The surface this binder covers is formed by helices and loops of a transcriptional regulator of the XRE family from Thermodesulfobacteriota. It mixes hydrophobic side chains with many acidic ones, and the 63-residue minibinder meets it with several strands and a helix.

Target: MSVQILEHEGRPAFALMPIEEYERLVAALEDAHDAATIEEFYRRLVSGEEETFPAEVVDRLLAGEHPVRVLRSHRGMTLQQVADACGVTNSHISQIEKGKRSMSTELLKKMAEALRVDAEMLL

Starting binder: MKIVRIYREEFKSFLELLRKLKKIAEELGAELIVFRKDKDVYFVGKYDEDGIKIVAVIERERR

All structures and outcomes here are computer predictions, not measurements. Each trial mutates the baseline, meaning the best design so far, and is compared with it.

What does L18E do to the binder's helix, where Leu18 rests against the target's Val58, Leu61 and Leu62?

Prediction: A large loss. No reliable bound arrangement emerges. Glutamate probably cannot afford to shed its water among these hydrocarbon side chains, which offer its charge no partner.

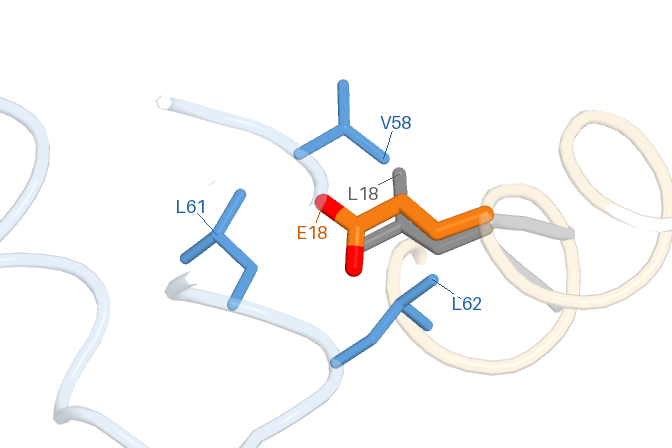
L18E beside the target's Val58, Leu61 and Leu62, with the old side chain gray, the new one orange and target residues blue. Throughout, dashed lines are the polar contacts of just the one model drawn; the discussion ignores those that don't recur across predictions.

How do F14I, I33V and I52E fare together? Binder Phe14 contacts target Glu120 and Met121, Ile33 pairs its backbone with target Phe53 and touches Ala55 and Val58, and Ile52 lies against target Phe41 and Leu45.

Prediction: Affinity falls. The binder shifts, leaving Ile14 on Met121, Val33 on target Thr52 and Glu52 without a stable partner. Lost backbone pairing and hydrophobic cover may both matter, but the mutations cannot be judged separately.

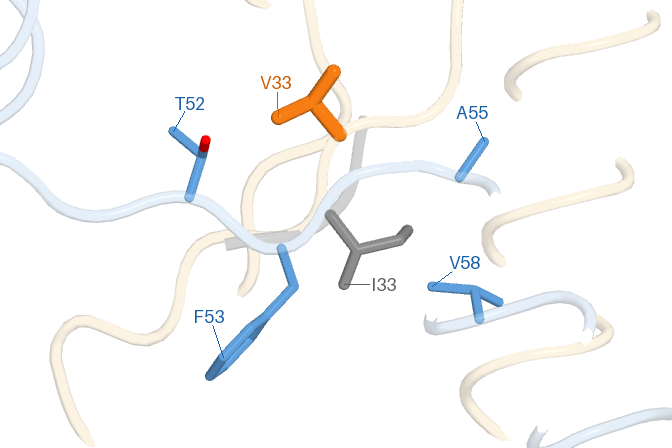
I33V with the target's Thr52, Phe53, Ala55 and Val58.

Does S13N matter, in a binder loop where Ser13 only grazes target Glu120?

Prediction: Essentially no change. Asn13 is just as peripheral, so either small polar residue seems to serve. The baseline keeps serine.

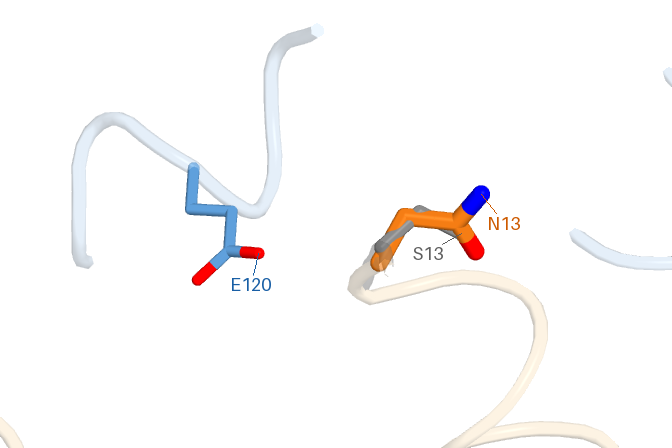
S13N near the target's Glu120.

What follows from K22E, V41L and F43Q? Binder Lys22 forms a salt bridge with target Asp59 and touches Leu62. In the third strand, Val41 brushes target Thr37, while Phe43 lies on Thr37 and Phe41.

Prediction: Affinity falls steeply, and the binder cannot be placed with confidence. A negative charge facing Asp59 and the removal of an aromatic contact are both plausible causes, though neither is isolated.

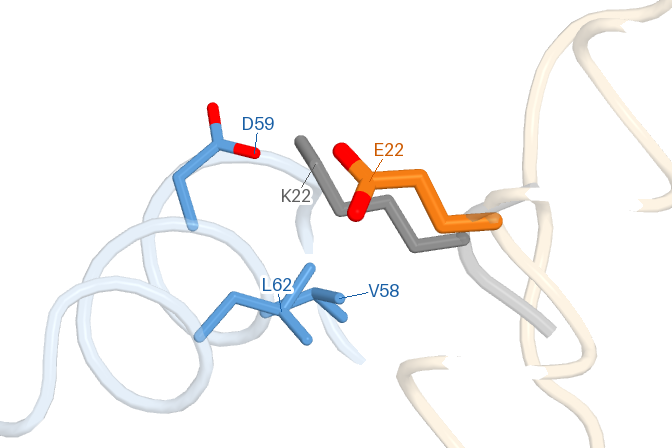
K22E with the target's Val58, Asp59 and Leu62.

What about F14R, E31A and V34L? Binder Phe14 sits against target Glu120 and Met121, Glu31 makes a backbone hydrogen bond with target Ala55, and Val34 nestles among target Phe41, Glu50 and Thr52.

Prediction: The combination brings a loss. Arg14 touches Met121 and hydrogen-bonds to the backbone there and at target Leu123. However, Ala31 loses its hold and Leu34 only skims target Glu51 and Thr52. A looser second strand may outweigh the new bonds.

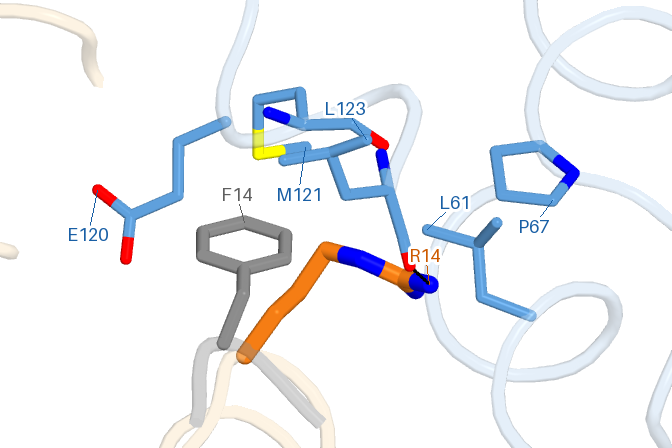
F14R with the target's Leu61, Pro67, Glu120, Met121 and Leu123.

How does the first strand respond to I6R, where binder Ile6 leans on target Asp34?

Prediction: Affinity holds about level, and the baseline stays. Arg6 forms salt bridges with target Asp31 and Asp34, but binder Arg8 gives up its own bridge to Asp34, and Val4 leaves target Ile38. The new interactions appear to replace existing ones.

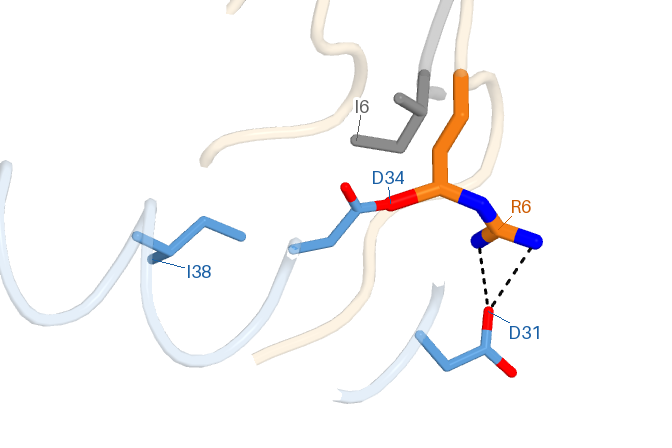
I6R with the target's Asp31, Asp34 and Ile38.

What happens with L18F, which puts an aromatic ring where binder Leu18 meets target Val58, Leu61 and Leu62?

Prediction: No appreciable change, so leucine remains. Phe18 keeps those neighbors and also reaches target Met121. Set beside L18E, this suggests that hydrophobic character matters more here than exact size.

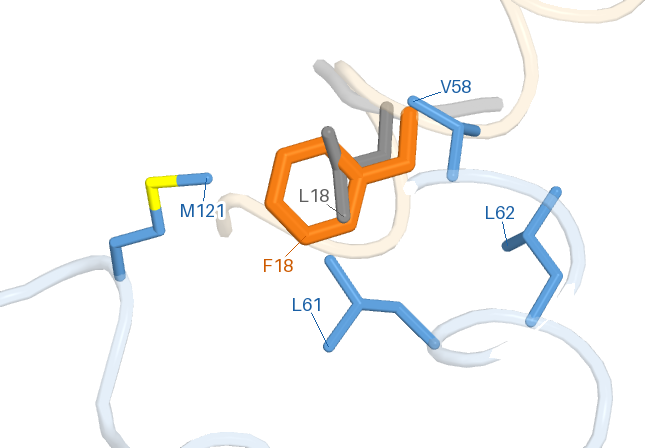
L18F with the target's Val58, Leu61, Leu62 and Met121.

What is the effect of R8N, given that binder Arg8 forms a salt bridge with target Asp34?

Prediction: A loss. Asn8 finds no lasting partner, and binder Phe35 and Ile52 slip off target Met121 and Phe41, respectively. Shorter and uncharged, asparagine probably cannot tether the strand to this acidic helix as arginine does.

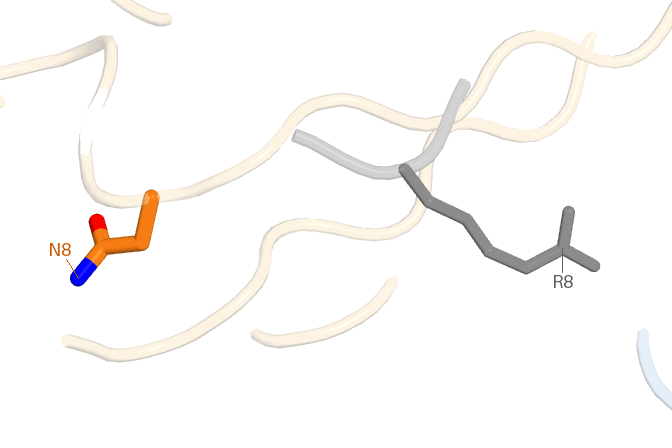
R8N, with the old and new binders superimposed.

Where does V57Y lead, in the fourth strand, where binder Val57 lies at the fringe of target Ile38?

Prediction: Affinity is roughly unchanged, and valine stays. Tyr57 hydrogen-bonds to target Asp34 and settles against Asp34, Thr37 and Ile38. There seems to be room for a ring, but additional contacts do not guarantee a predicted gain.

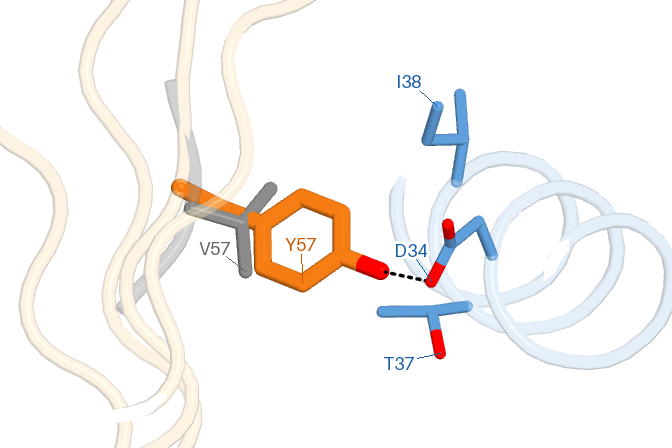
V57Y with the target's Asp34, Thr37 and Ile38.

How do I6P, F14A and I33Y combine? Binder Ile6 touches target Asp34, Phe14 touches Glu120 and Met121, and Ile33 pairs with the backbone of target Phe53 while contacting Ala55 and Val58.

Prediction: The loss is large, with no dependable model of the complex. Proline lacks a backbone NH and may disrupt the first strand, although the smaller Ala14 or bulkier Tyr33 could also contribute.

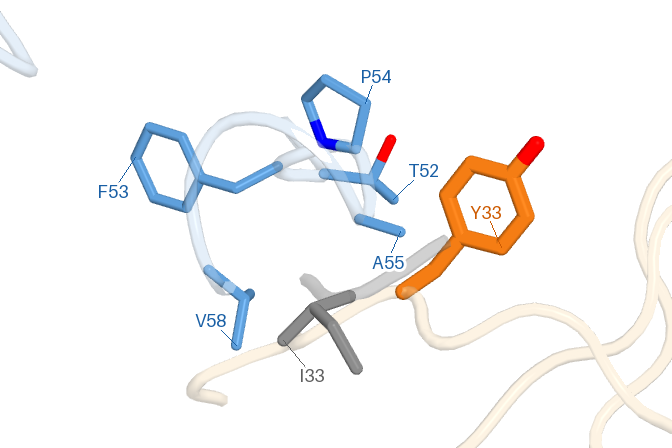
I33Y with the target's Thr52, Phe53, Pro54, Ala55 and Val58.

What comes of K53R, which exchanges one positive side chain for another where binder Lys53 lightly brushes target Tyr42?

Prediction: Affinity rises, and K53R enters the baseline. Arg53 still only brushes Tyr42. Elsewhere, binder Leu32 gains contact with target Thr52, and Ile33 loses contact with Val58. These small rearrangements do not clearly explain the result.

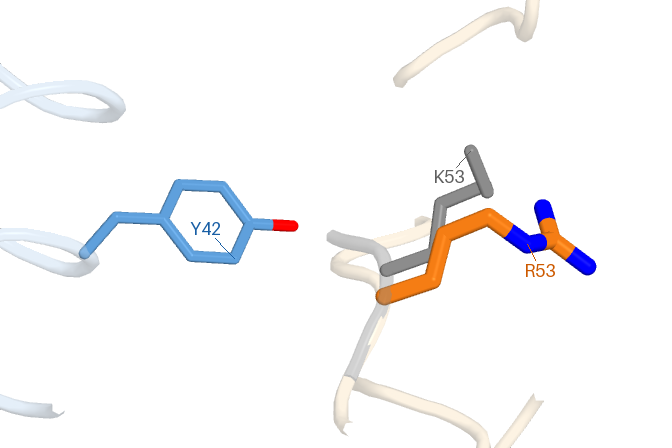
K53R near the target's Tyr42.

How does the second strand take L32Y, now that binder Leu32 rests on target Thr52?

Prediction: A sharp fall in affinity. Tyr32 still touches Thr52, but binder Ile33 trades target Ala55 for Val58, and Val34 loses target Glu50. The larger ring may disturb how the strand seats, though the contact changes are modest for such a loss.

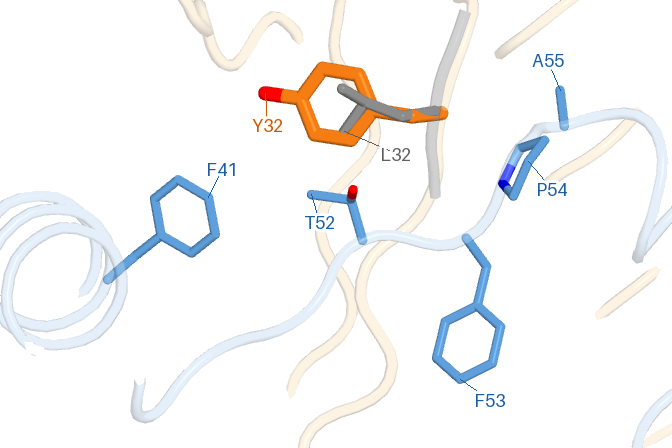
L32Y with the target's Phe41, Thr52, Phe53, Pro54 and Ala55.

What do R36Y, F43M and R53M do together? Binder Arg36 lies near the like-charged target Arg44, Phe43 covers target Thr37 and Phe41, and Arg53 sits at the edge of target Tyr42.

Prediction: They produce a large loss. The binder moves, with Tyr36 now against target Asp118 and Met121 and hydrogen-bonded to Glu120. Neither new methionine keeps steady contact. Losing the Phe43 ring may matter, but this trial also removes the Arg53 that helped earlier.

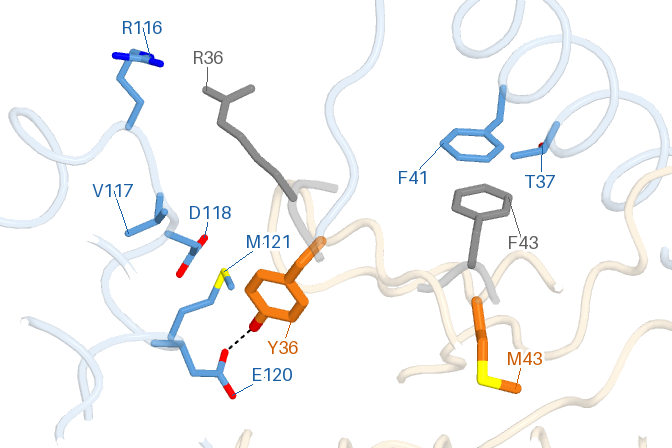
R36Y and F43M with the target's Thr37, Phe41, Arg116, Val117, Asp118, Glu120 and Met121.

What results from F14D, L15Y and I33F? Binder Phe14 contacts target Glu120 and Met121, Leu15 just reaches target Leu62, and Ile33 pairs with the backbone of target Phe53 and touches Ala55.

Prediction: A gain, and all three mutations join the baseline. Phe33 preserves the backbone pairing and spreads over target Pro54, Ala55 and Val58. Tyr15 and binder Arg19 now lie against Leu62, while Asp14 has no persistent contact. Fuller hydrophobic coverage may explain the gain, but no single mutation can take the credit. Phe14 is dispensable in this setting, so the earlier losses involving it need not stem from its removal.

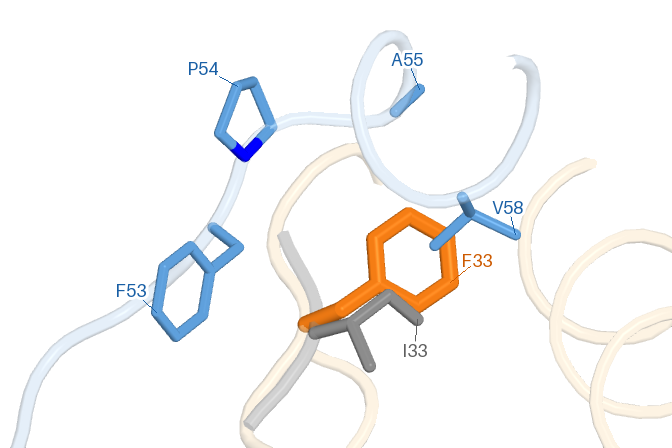
I33F with the target's Phe53, Pro54, Ala55 and Val58.

What does V57A change, with binder Val57 now making only glancing contact with target Thr37?

Prediction: Affinity drops substantially. Ala57 has no stable target contact, and binder Val4, Ile6 and Arg8 lose their partners as Met1, Ile3 and Arg5 take over at target Ile38 and Asp34. Since tyrosine is tolerated here, some bulk may be needed to support the binder's sheet.

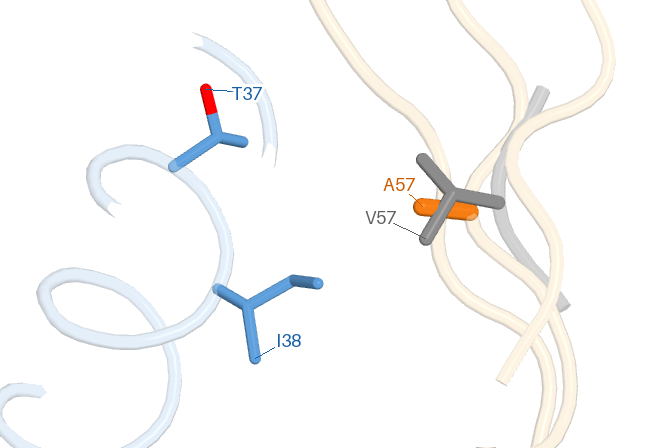
V57A with the target's Thr37 and Ile38.

And D38N, in a binder loop where Asp38 sits close to the similarly charged target Asp118?

Prediction: A large loss, with no trustworthy placement of the binder. Removing an apparent repulsion would ordinarily be expected to help, so the contacts do not explain this. Aspartate may instead stabilize the binder's own loop.

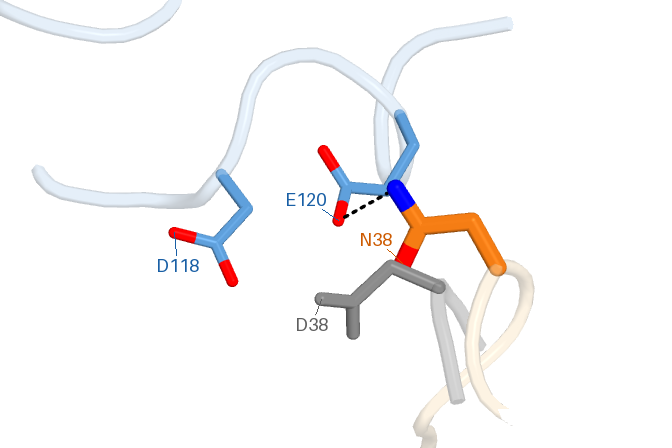
D38N with the target's Asp118 and Glu120.

The best design overall carries K53R together with F14D, L15Y and I33F. It shows a large predicted gain over the start, and its interface is modelled with confidence.

Final binder: MKIVRIYREEFKSDYELLRKLKKIAEELGAELFVFRKDKDVYFVGKYDEDGIRIVAVIERERR

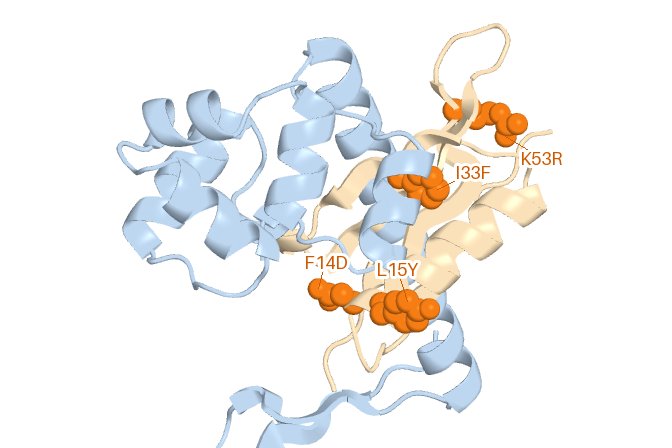
The final complex, with the target pale blue, the binder pale orange and side chains that differ from the start shown as orange spheres.

For this target, the predictions favor hydrophobic cover over Val58, Leu61 and Leu62. Binder position 18 suits leucine or phenylalanine, with Tyr15 and Arg19 alongside and Lys22 bridging to target Asp59. They also favor a second strand that pairs with the backbone of target Phe53. Here the best design uses leucine at 32, valine at 34 and aromatic rings at 33 and 35, the latter reaching target Met121.

Along the target helix bearing Thr37, Phe41, Tyr42 and Leu45, the modelled interface relies on hydrophobic binder residues Phe43, Ile52 and Ile54, although their individual contributions are not isolated. Target Asp34 favors a positive partner such as binder Arg8. Away from the main contacts, the predictions prefer arginine at binder position 53, aspartate at 38 and more bulk than alanine at 57.

The changes they argue against most directly are a negative charge at binder position 18, tyrosine at 32, asparagine at 8 or 38, and alanine at 57. Even a side chain that hardly meets the target, or seems to repel it, can matter to predicted affinity.